The binder, a nanobody, covered a surface of a bacterial phage-related protein formed by a short strand near the N-terminus, the loops beside it and neighbouring helices. Aromatic and aliphatic side chains lay among charged ones on this patch. Nothing was measured experimentally: all structures and effects on binding were computed.

Target sequence: MDKKRNLIFYKNHFSEFFDKLPVKVQNKMDQVLYMVMILERIPIKFFKHITGTDGLYEIRVEFSSDIYRIFCCFDDGNLIVLFNGFQKKSQKTPRKEIEKALSLKADYFNDKQNPF

Starting nanobody: EVQLVESGGGLVQPGGSLRLSCAASGFKLKFKLMYWVRQAPGKGLEWVSEISPYGGDTKYPQSVRGRFTISRDNAKNTLYLQMNSLRPEDTAVYYCAKADGLFPAPPDTLNFDVRGQGTLVTVSS

Here is the predicted structure of the unmutated complex.
């Protein structure tokens, strides 16, 4: 099976969020992450650019009526770098979560440029 | 608390095979860059395999490429090292390790935040 993309997780931000989720949500989220890795083109149902940002994307997961979002970006080598995730409890994505993701994205590329 | 427990070591003849296991607790292996490393008697640590998150890419140094295979079972939260065509120079204590990484570091700097107690592999006639 040919992977189209690899996932990496910047520090523990995503894993700390993931570990608090119910097992059935974790399983659904794993399925969506796997689809992000293998699909030639990722349907907008699962993956969308955050309008007005420089390369911030969201991975979109739904389980029953609960809605989850995971912020990420692309990097060289077909990498998708995952930052923070949250449960969307209102129609509007909280600005605080977008700002956190942009800060983590900046930190990631700064660390990559200065690995020592 | 984060723990790694290695098992599966033992005495084998040259050309033999062993499968090492590493049981992880306190975190999920699927989200971490994981390593097998070894320490031969009187030597420093040498990495022998790396696996990226979600059962992704694997890497091996030339000394073990084609003979060793790292894998993970996410459901059991267990890391494996299949070792084939074993040689006397493979004799070492083997450890699984989780790297403390802002970004994947070169293995020869080996700055691990957690590793287990190790399992001894002896390859001798």
């Amino acid at each position: 099976m040919d992977k189209k993309r690899n996932l990496i997780f910047y520090k523990n931000h995503f894993s700390e969020f993931f570990d608090k989720l119910p097992v059935k949500v974790q399983n659904k989220m794993d399925q969506v992450l796997y689809m992000v890795m293998i699909l030639e083109r990722i349907p907008i149902k699962f993956f969308k650019h955050i309008t007005g940002t420089d390369g911030l994307y969201e991975i979109r997961v739904e389980f029953s009526s609960d809605i989850y979002r995971i912020f990420c970006c692309f990097d060289d080598g077909n990498l998708i770098v995952l930052f923070n995730g949250f449960q969307k409890k209102s129609q509007k994505t909280p600005r605080k979560e977008i700002e956190k993701a942009l800060s983590l994205k900046a930190d990631y590329f700064n660390d990559k440029q200065n690995p020592f | 608390e984060v723990q790694l427990v290695e098992s599966g070591g033992g005495l084998v003849q040259p050309g033999g095979s062993l499968r090492l296991s590493c049981a992880a607790s306190g975190f999920k292996l699927k989200f971490k860059l994981m390593y097998w490393v070894r320490q031969a008697p009187g030597k420093g640590l040498e990495w022998v395999s790396e696996i990226s998150p979600y059962g992704g890419d694997t890497k091996y140094p030339q000394s073990v490429r084609g003979r060793f295979t790292i894998s993970r079972d996410n459901a059991k939260n267990t890391l494996y090292l299949q070792m084939n065509s074993l040689r006397p120079e493979d004799t070492a204590v083997y450890y699984c390790a989780k790297a403390d990484g802002l970004f994947p570091a070169p293995p020869d700097t080996l700055n691990f935040d957690v590793r287990g107690q190790g399992t001894l592999v002896t390859v001798s006639s």

Residues were numbered sequentially along each chain, not by an antibody scheme. All mutations were in the binder, and each round was compared with its parent, the best design up to that point.

Round 1 made Leu33→Phe in CDR1, where the leucine had no stable contact with the target. The modelled interface improved greatly, and the variant became the parent. Phe33 rested against target Ile8, suggesting that the larger ring reached a hydrophobic surface that leucine could not.

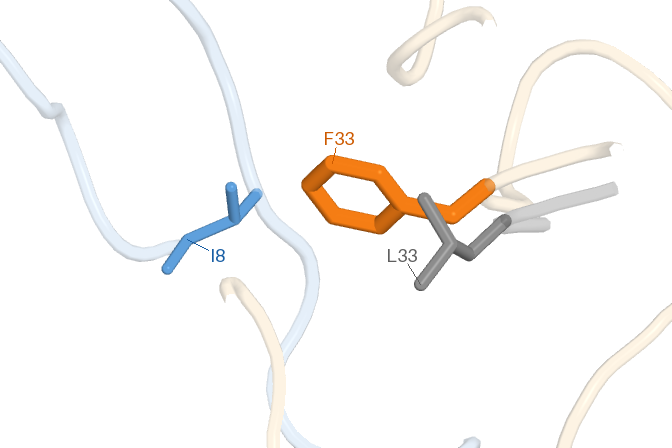
Leu33→Phe beside target Ile8, with the old side chain in gray, the new one in orange and the target in blue. Here and below, any dashes link polar atoms that lie close in one sampled model; the description keeps to bonds found in a majority of the models.

Round 2 tested Lys30→Arg + Phe103→Leu. Lys30 in CDR1 lay against target Phe18 and formed a salt bridge with Asp30, while Phe103 in CDR3 grazed target Ile8 and Tyr108. The pair was predicted to weaken binding and was dropped. Arginine kept both of the lysine's contacts, whereas Leu103 made no lasting one. The lost ring may have been responsible, but neither mutation was tested alone.

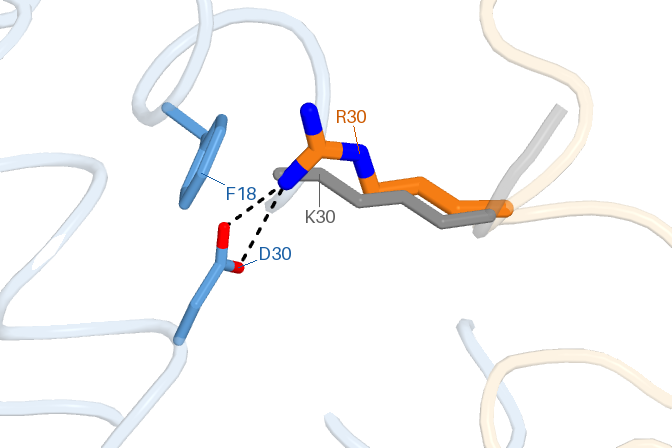
Lys30→Arg with target Phe18 and Asp30.

Round 3 combined Phe31→Leu + Pro53→Arg. Phe31 in CDR1 sat among target Phe9, Phe14, Ser15 and Phe18, and Pro53 in CDR2 also touched Phe9. The modelled interface deteriorated sharply, and the parent stayed. The variant could not be placed reliably on the target; a smaller side chain and a bulky charged one might each have disturbed this aromatic cluster.

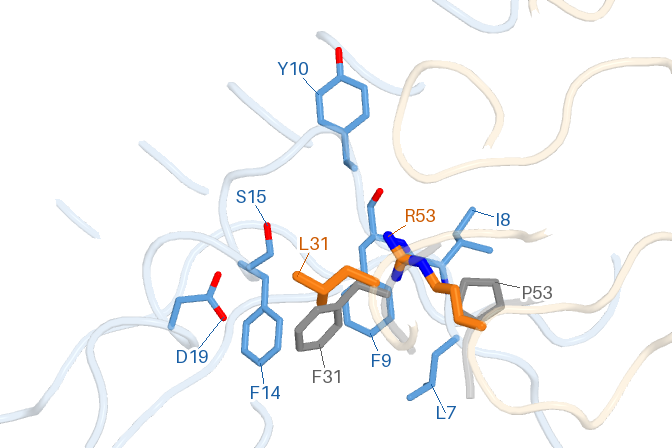
Phe31→Leu + Pro53→Arg overlaid on the parent's pose, with target residues including Phe9, Phe14 and Ser15.

In round 4, Pro53→Ala + Ala105→Ile replaced the proline touching target Phe9 and a CDR3 alanine with no persistent contact. This was predicted to be very harmful and was discarded. No trustworthy pose emerged, so the loss of proline's rigidity could not be distinguished from added bulk in CDR3 as a cause.

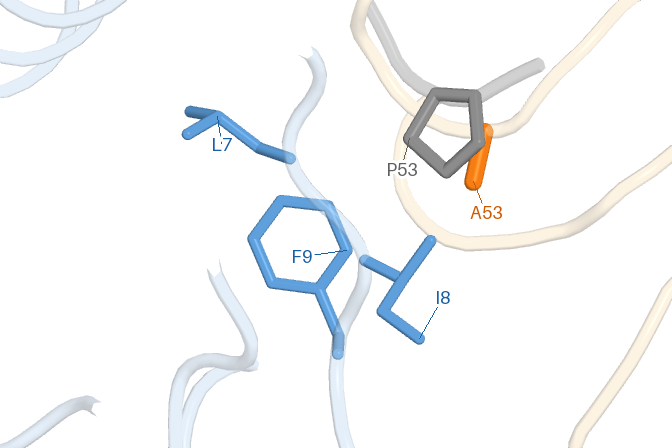
Pro53→Ala with target Leu7, Ile8 and Phe9.

Round 5 made Leu102→Gly in CDR3, removing a side chain that contacted target Tyr10, Tyr108, Asp111 and Lys112. The mutation was predicted to be harmless but brought no gain, and the parent was retained. Gly102 only brushed target Tyr10, Lys11 and Tyr108, while the binder's Phe103 gained contact with Asp111, perhaps offsetting the loss.

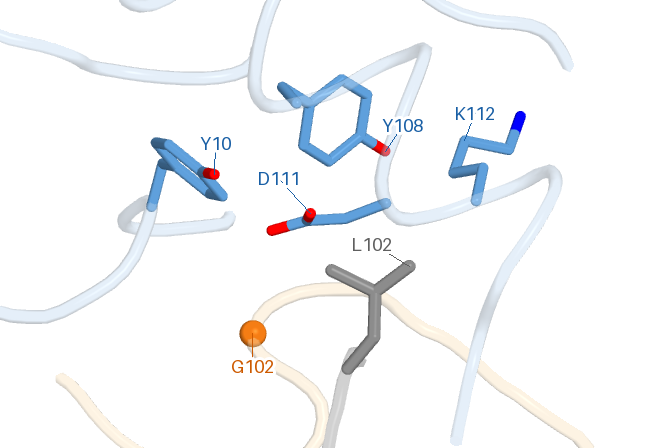
Leu102→Gly with target Tyr10, Tyr108, Asp111 and Lys112.

Round 6 paired Tyr54→Thr + Leu102→Trp. Tyr54 in CDR2 lay against target Leu7, Phe9, Asp30, Leu33 and Met37 and hydrogen-bonded to Asp30; Leu102 occupied the patch around target Tyr108. Predicted binding diminished greatly, and neither mutation was kept. The binding mode was uncertain, but threonine may have been too small for the tyrosine's site, or tryptophan too large for the leucine's.

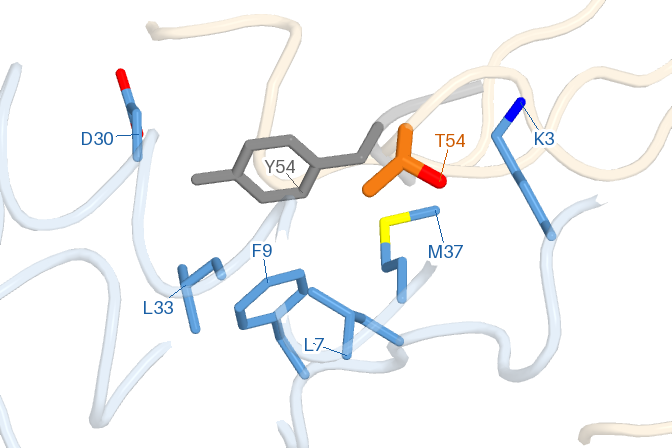
Tyr54→Thr overlaid on the parent's pose, with target Lys3, Leu7, Phe9, Asp30, Leu33 and Met37.

Round 7 introduced Lys28→Val + Phe31→Val in CDR1. Lys28 touched target Phe18 and formed a salt bridge with Asp19, while Phe31 occupied the aromatic cluster. The variant was predicted to weaken binding severely and was set aside. It gave no dependable pose, though valine could have supplied neither the charge nor the ring.

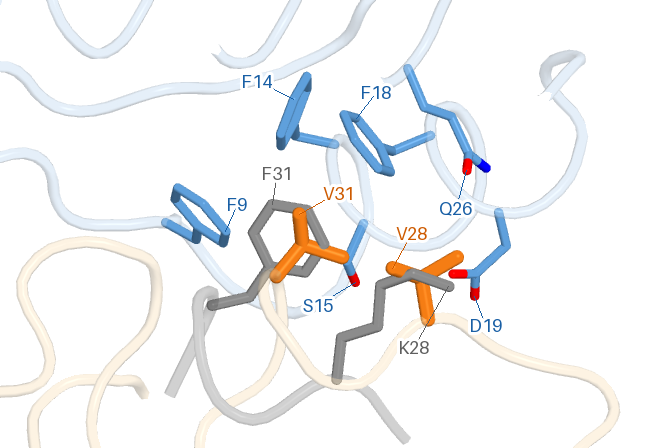
Lys28→Val + Phe31→Val with target Phe9, Phe14, Ser15, Phe18, Asp19 and Gln26.

Round 8 tested Phe31→Asn alone, at the position facing target Phe9, Phe14, Ser15 and Phe18. The modelled interface deteriorated greatly, so phenylalanine remained. Although the new contacts could not be established, this single mutation showed that position 31 mattered in its own right. Together with the leucine and valine variants, it suggested that the cluster preferred a large aromatic partner.

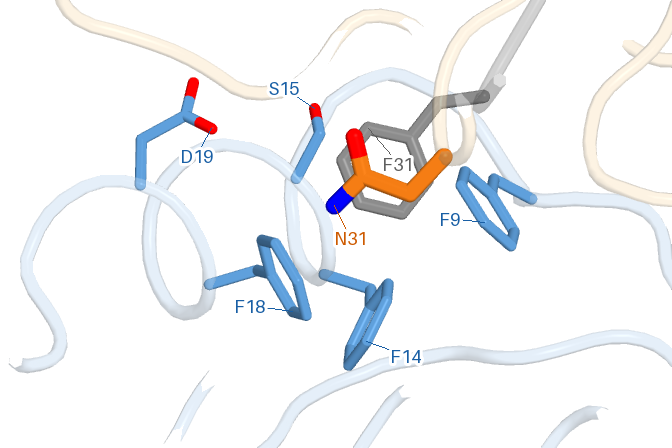
Phe31→Asn with target Phe9, Phe14, Ser15, Phe18 and Asp19.

Round 9 combined Gly55→Ser + Leu102→Gly. Gly55 in CDR2 scarcely reached target Lys3, and Leu102 still contacted target Tyr10, Tyr108, Asp111 and Lys112. The pair was predicted to boost binding, and both were carried forward. Ser55 settled against target Lys3, while Gly102 skimmed Tyr10 and Tyr108. The binder's Lys32 gained a hydrogen bond to the backbone of target Lys11, and its Pro53 and Phe103 gained packing with target Ile8 and Tyr108, respectively. Because Leu102→Gly alone had been neutral in the same parent, the serine probably supplied the gain, by itself or in concert with the glycine.

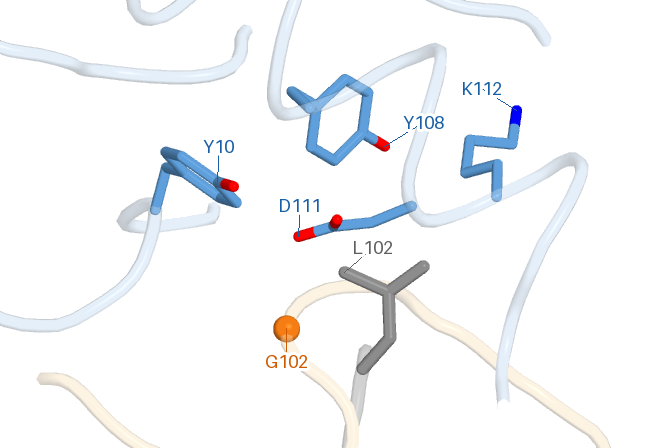
Leu102→Gly beside target Tyr10, Tyr108, Asp111 and Lys112.

Round 10 made Pro53→Ala + Phe103→Gly. Pro53 now touched target Ile8 and Phe9, and Phe103 lay across target Tyr108, Asp111, Lys112 and Pro115. Predicted to be strongly harmful, the pair was not retained. Ala53 kept only Phe9, and Gly103 merely grazed Ile8. The binder's Ser55 gained a hydrogen bond to target Lys3, but its Lys30 lost target Phe18 and Asp30, and its Lys32 lost a hydrogen bond to target Asn12. Removing both rings may have loosened the fit as far away as CDR1.

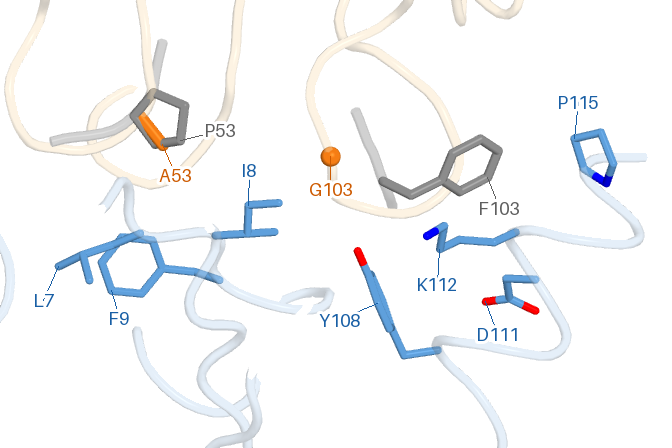
Pro53→Ala + Phe103→Gly with target residues including Ile8, Phe9, Tyr108 and Lys112.

In round 11, Lys30→Arg + Asp57→Tyr altered the lysine that met target Phe18 and Asp30 and a CDR2 aspartate salt-bridged to target Lys3. The modelled interface deteriorated markedly, leaving the parent in place. No reliable pose was found. Since arginine had preserved its contacts in round 2, loss of the charge pair with Lys3 was a plausible but unproven cause.

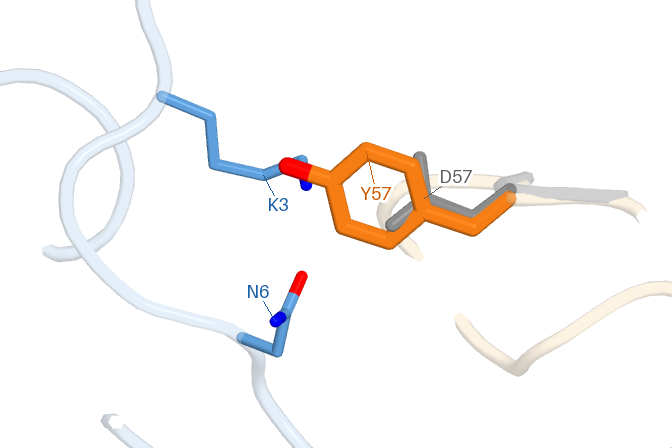
Asp57→Tyr overlaid on the parent's pose, with target Lys3 and Asn6.

Round 12 applied Phe103→Asp to the ring spanning target Tyr108, Asp111, Lys112 and Pro115. It was predicted to diminish binding greatly and was dropped. Asp103 retained only Tyr108. The binder's Lys32 lost its bond to the target Lys11 backbone, and its Pro104 lost target Ile8 and Leu79. A short carboxylate probably covered too little surface and may have been repelled by target Asp111.

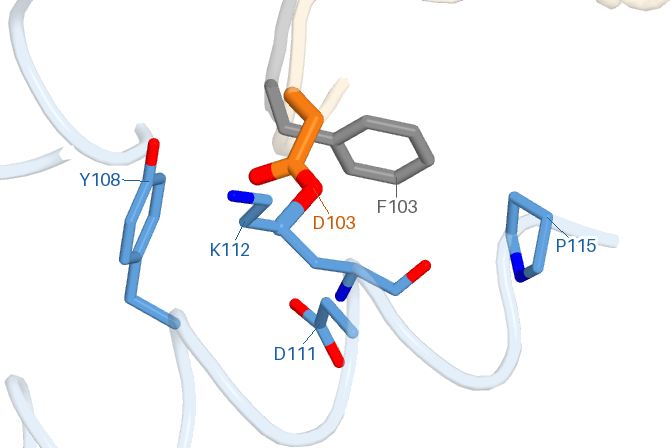
Phe103→Asp with target Tyr108, Asp111, Lys112 and Pro115.

Round 13 tested Lys28→Asn + Tyr54→Phe. Lys28 formed a salt bridge with target Asp19, and Tyr54 hydrogen-bonded to target Asp30 from its site among Leu7, Phe9, Leu33 and Met37. The pair was predicted to strengthen binding, and this variant became the parent. Asn28 stayed against Asp19, now with a hydrogen bond. Phe54 lacked the hydroxyl bond but kept the tyrosine's packing and added target Tyr34, consistent with a largely hydrophobic site. The gain came despite the binder's Lys30, Ser55 and Phe103 losing contact with target Phe18, Lys3 and Pro115, respectively.

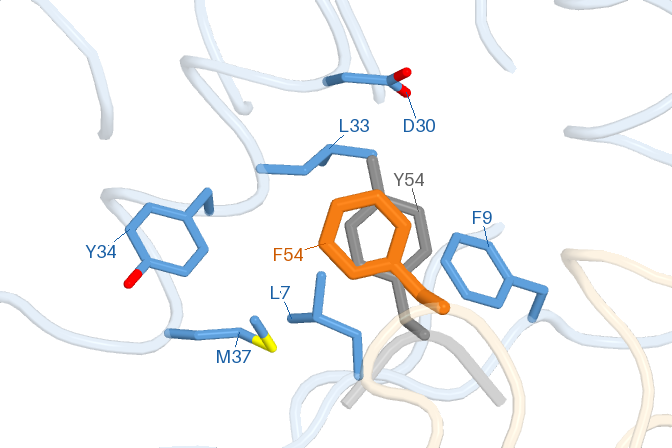
Tyr54→Phe with target Leu7, Phe9, Asp30, Leu33, Tyr34 and Met37.

Round 14 made Asn28→Val + Pro53→Thr, replacing the asparagine bonded to target Asp19 and the proline against target Ile8 and Phe9. A large deterioration of the modelled interface followed, and neither was kept. Val28 hardly reached Asp19. Thr53 kept Phe9, lost Ile8 and hydrogen-bonded to the backbone of target Leu7, while the binder's Phe103 and Pro104 gained target Pro115 and Ile8, respectively. These mixed changes did not explain so large a decline.

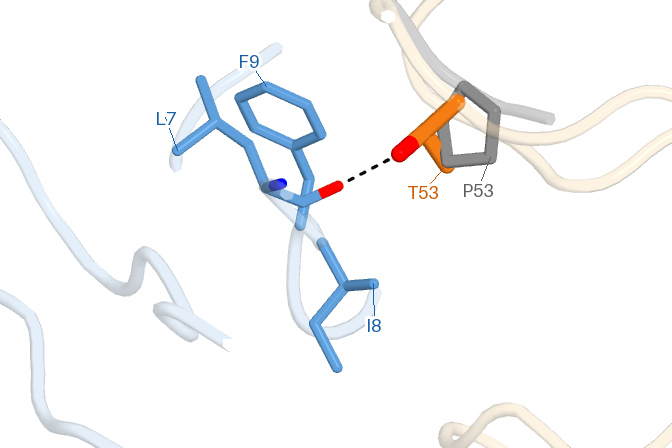
Pro53→Thr with target Leu7, Ile8 and Phe9.

Round 15, Phe54→Tyr, returned a hydroxyl to the ring surrounded by target Leu7, Phe9, Asp30, Leu33, Tyr34 and Met37. It was predicted to be harmful, and phenylalanine stayed. Tyr54 regained its hydrogen bond to Asp30 but lost packing with that residue and Tyr34, while the binder's Ser55 bonded to target Lys3. The added hydrogen bonds apparently did not repay the cost of placing a polar group in this site.

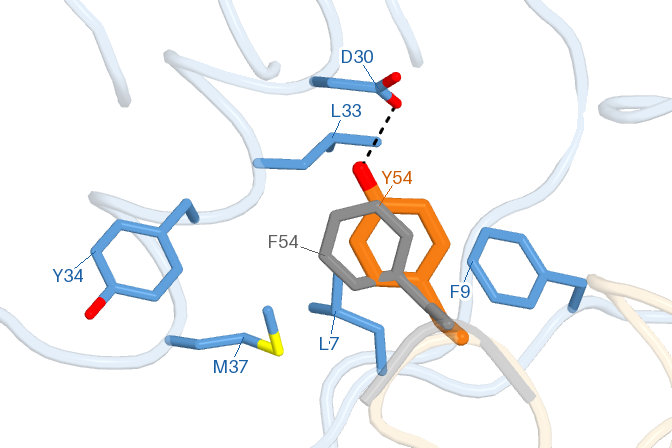
Phe54→Tyr with target Leu7, Phe9, Asp30, Leu33, Tyr34 and Met37.

The highest-ranked design in the series came from round 13 and carried Lys28→Asn + Leu33→Phe + Tyr54→Phe + Gly55→Ser + Leu102→Gly. Its interface was modelled with confidence and was greatly improved over the start.

Final nanobody: EVQLVESGGGLVQPGGSLRLSCAASGFNLKFKFMYWVRQAPGKGLEWVSEISPFSGDTKYPQSVRGRFTISRDNAKNTLYLQMNSLRPEDTAVYYCAKADGGFPAPPDTLNFDVRGQGTLVTVSS

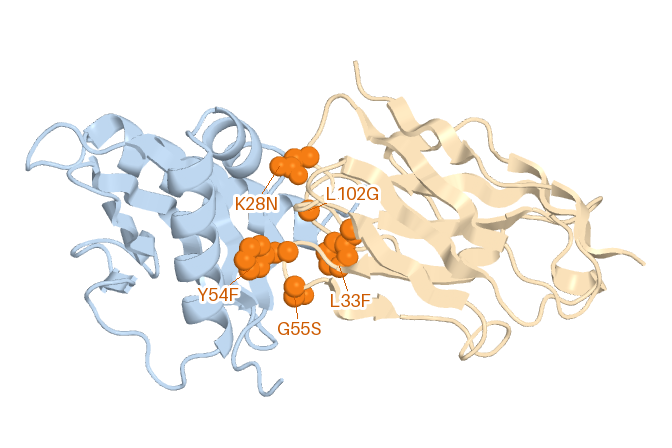
The final complex, with the target in pale blue, the binder in pale orange and side chains that differ from the start as orange spheres.

Overall, the predictions favored phenylalanine at binder position 31 in the target's Phe9, Phe14 and Phe18 cluster, at 33 against target Ile8, at 54 among target Leu7, Leu33, Tyr34 and Met37, and at 103 across target Tyr108, Asp111 and Lys112. Around these rings, the preferred design paired its Asn28 with target Asp19, Lys30 with target Asp30, Lys32 with target Lys11 and Asn12, and Asp57 with target Lys3, although none of these polar residues was varied alone. Serine appeared preferable to glycine at 55, and position 102 needed no side chain. The predictions disfavored small polar replacements at 31 and 103 and a hydroxyl on the ring at 54. They also favored keeping Pro53 against target Ile8 and Phe9: every variant lacking it fared far worse, though each carried a second mutation.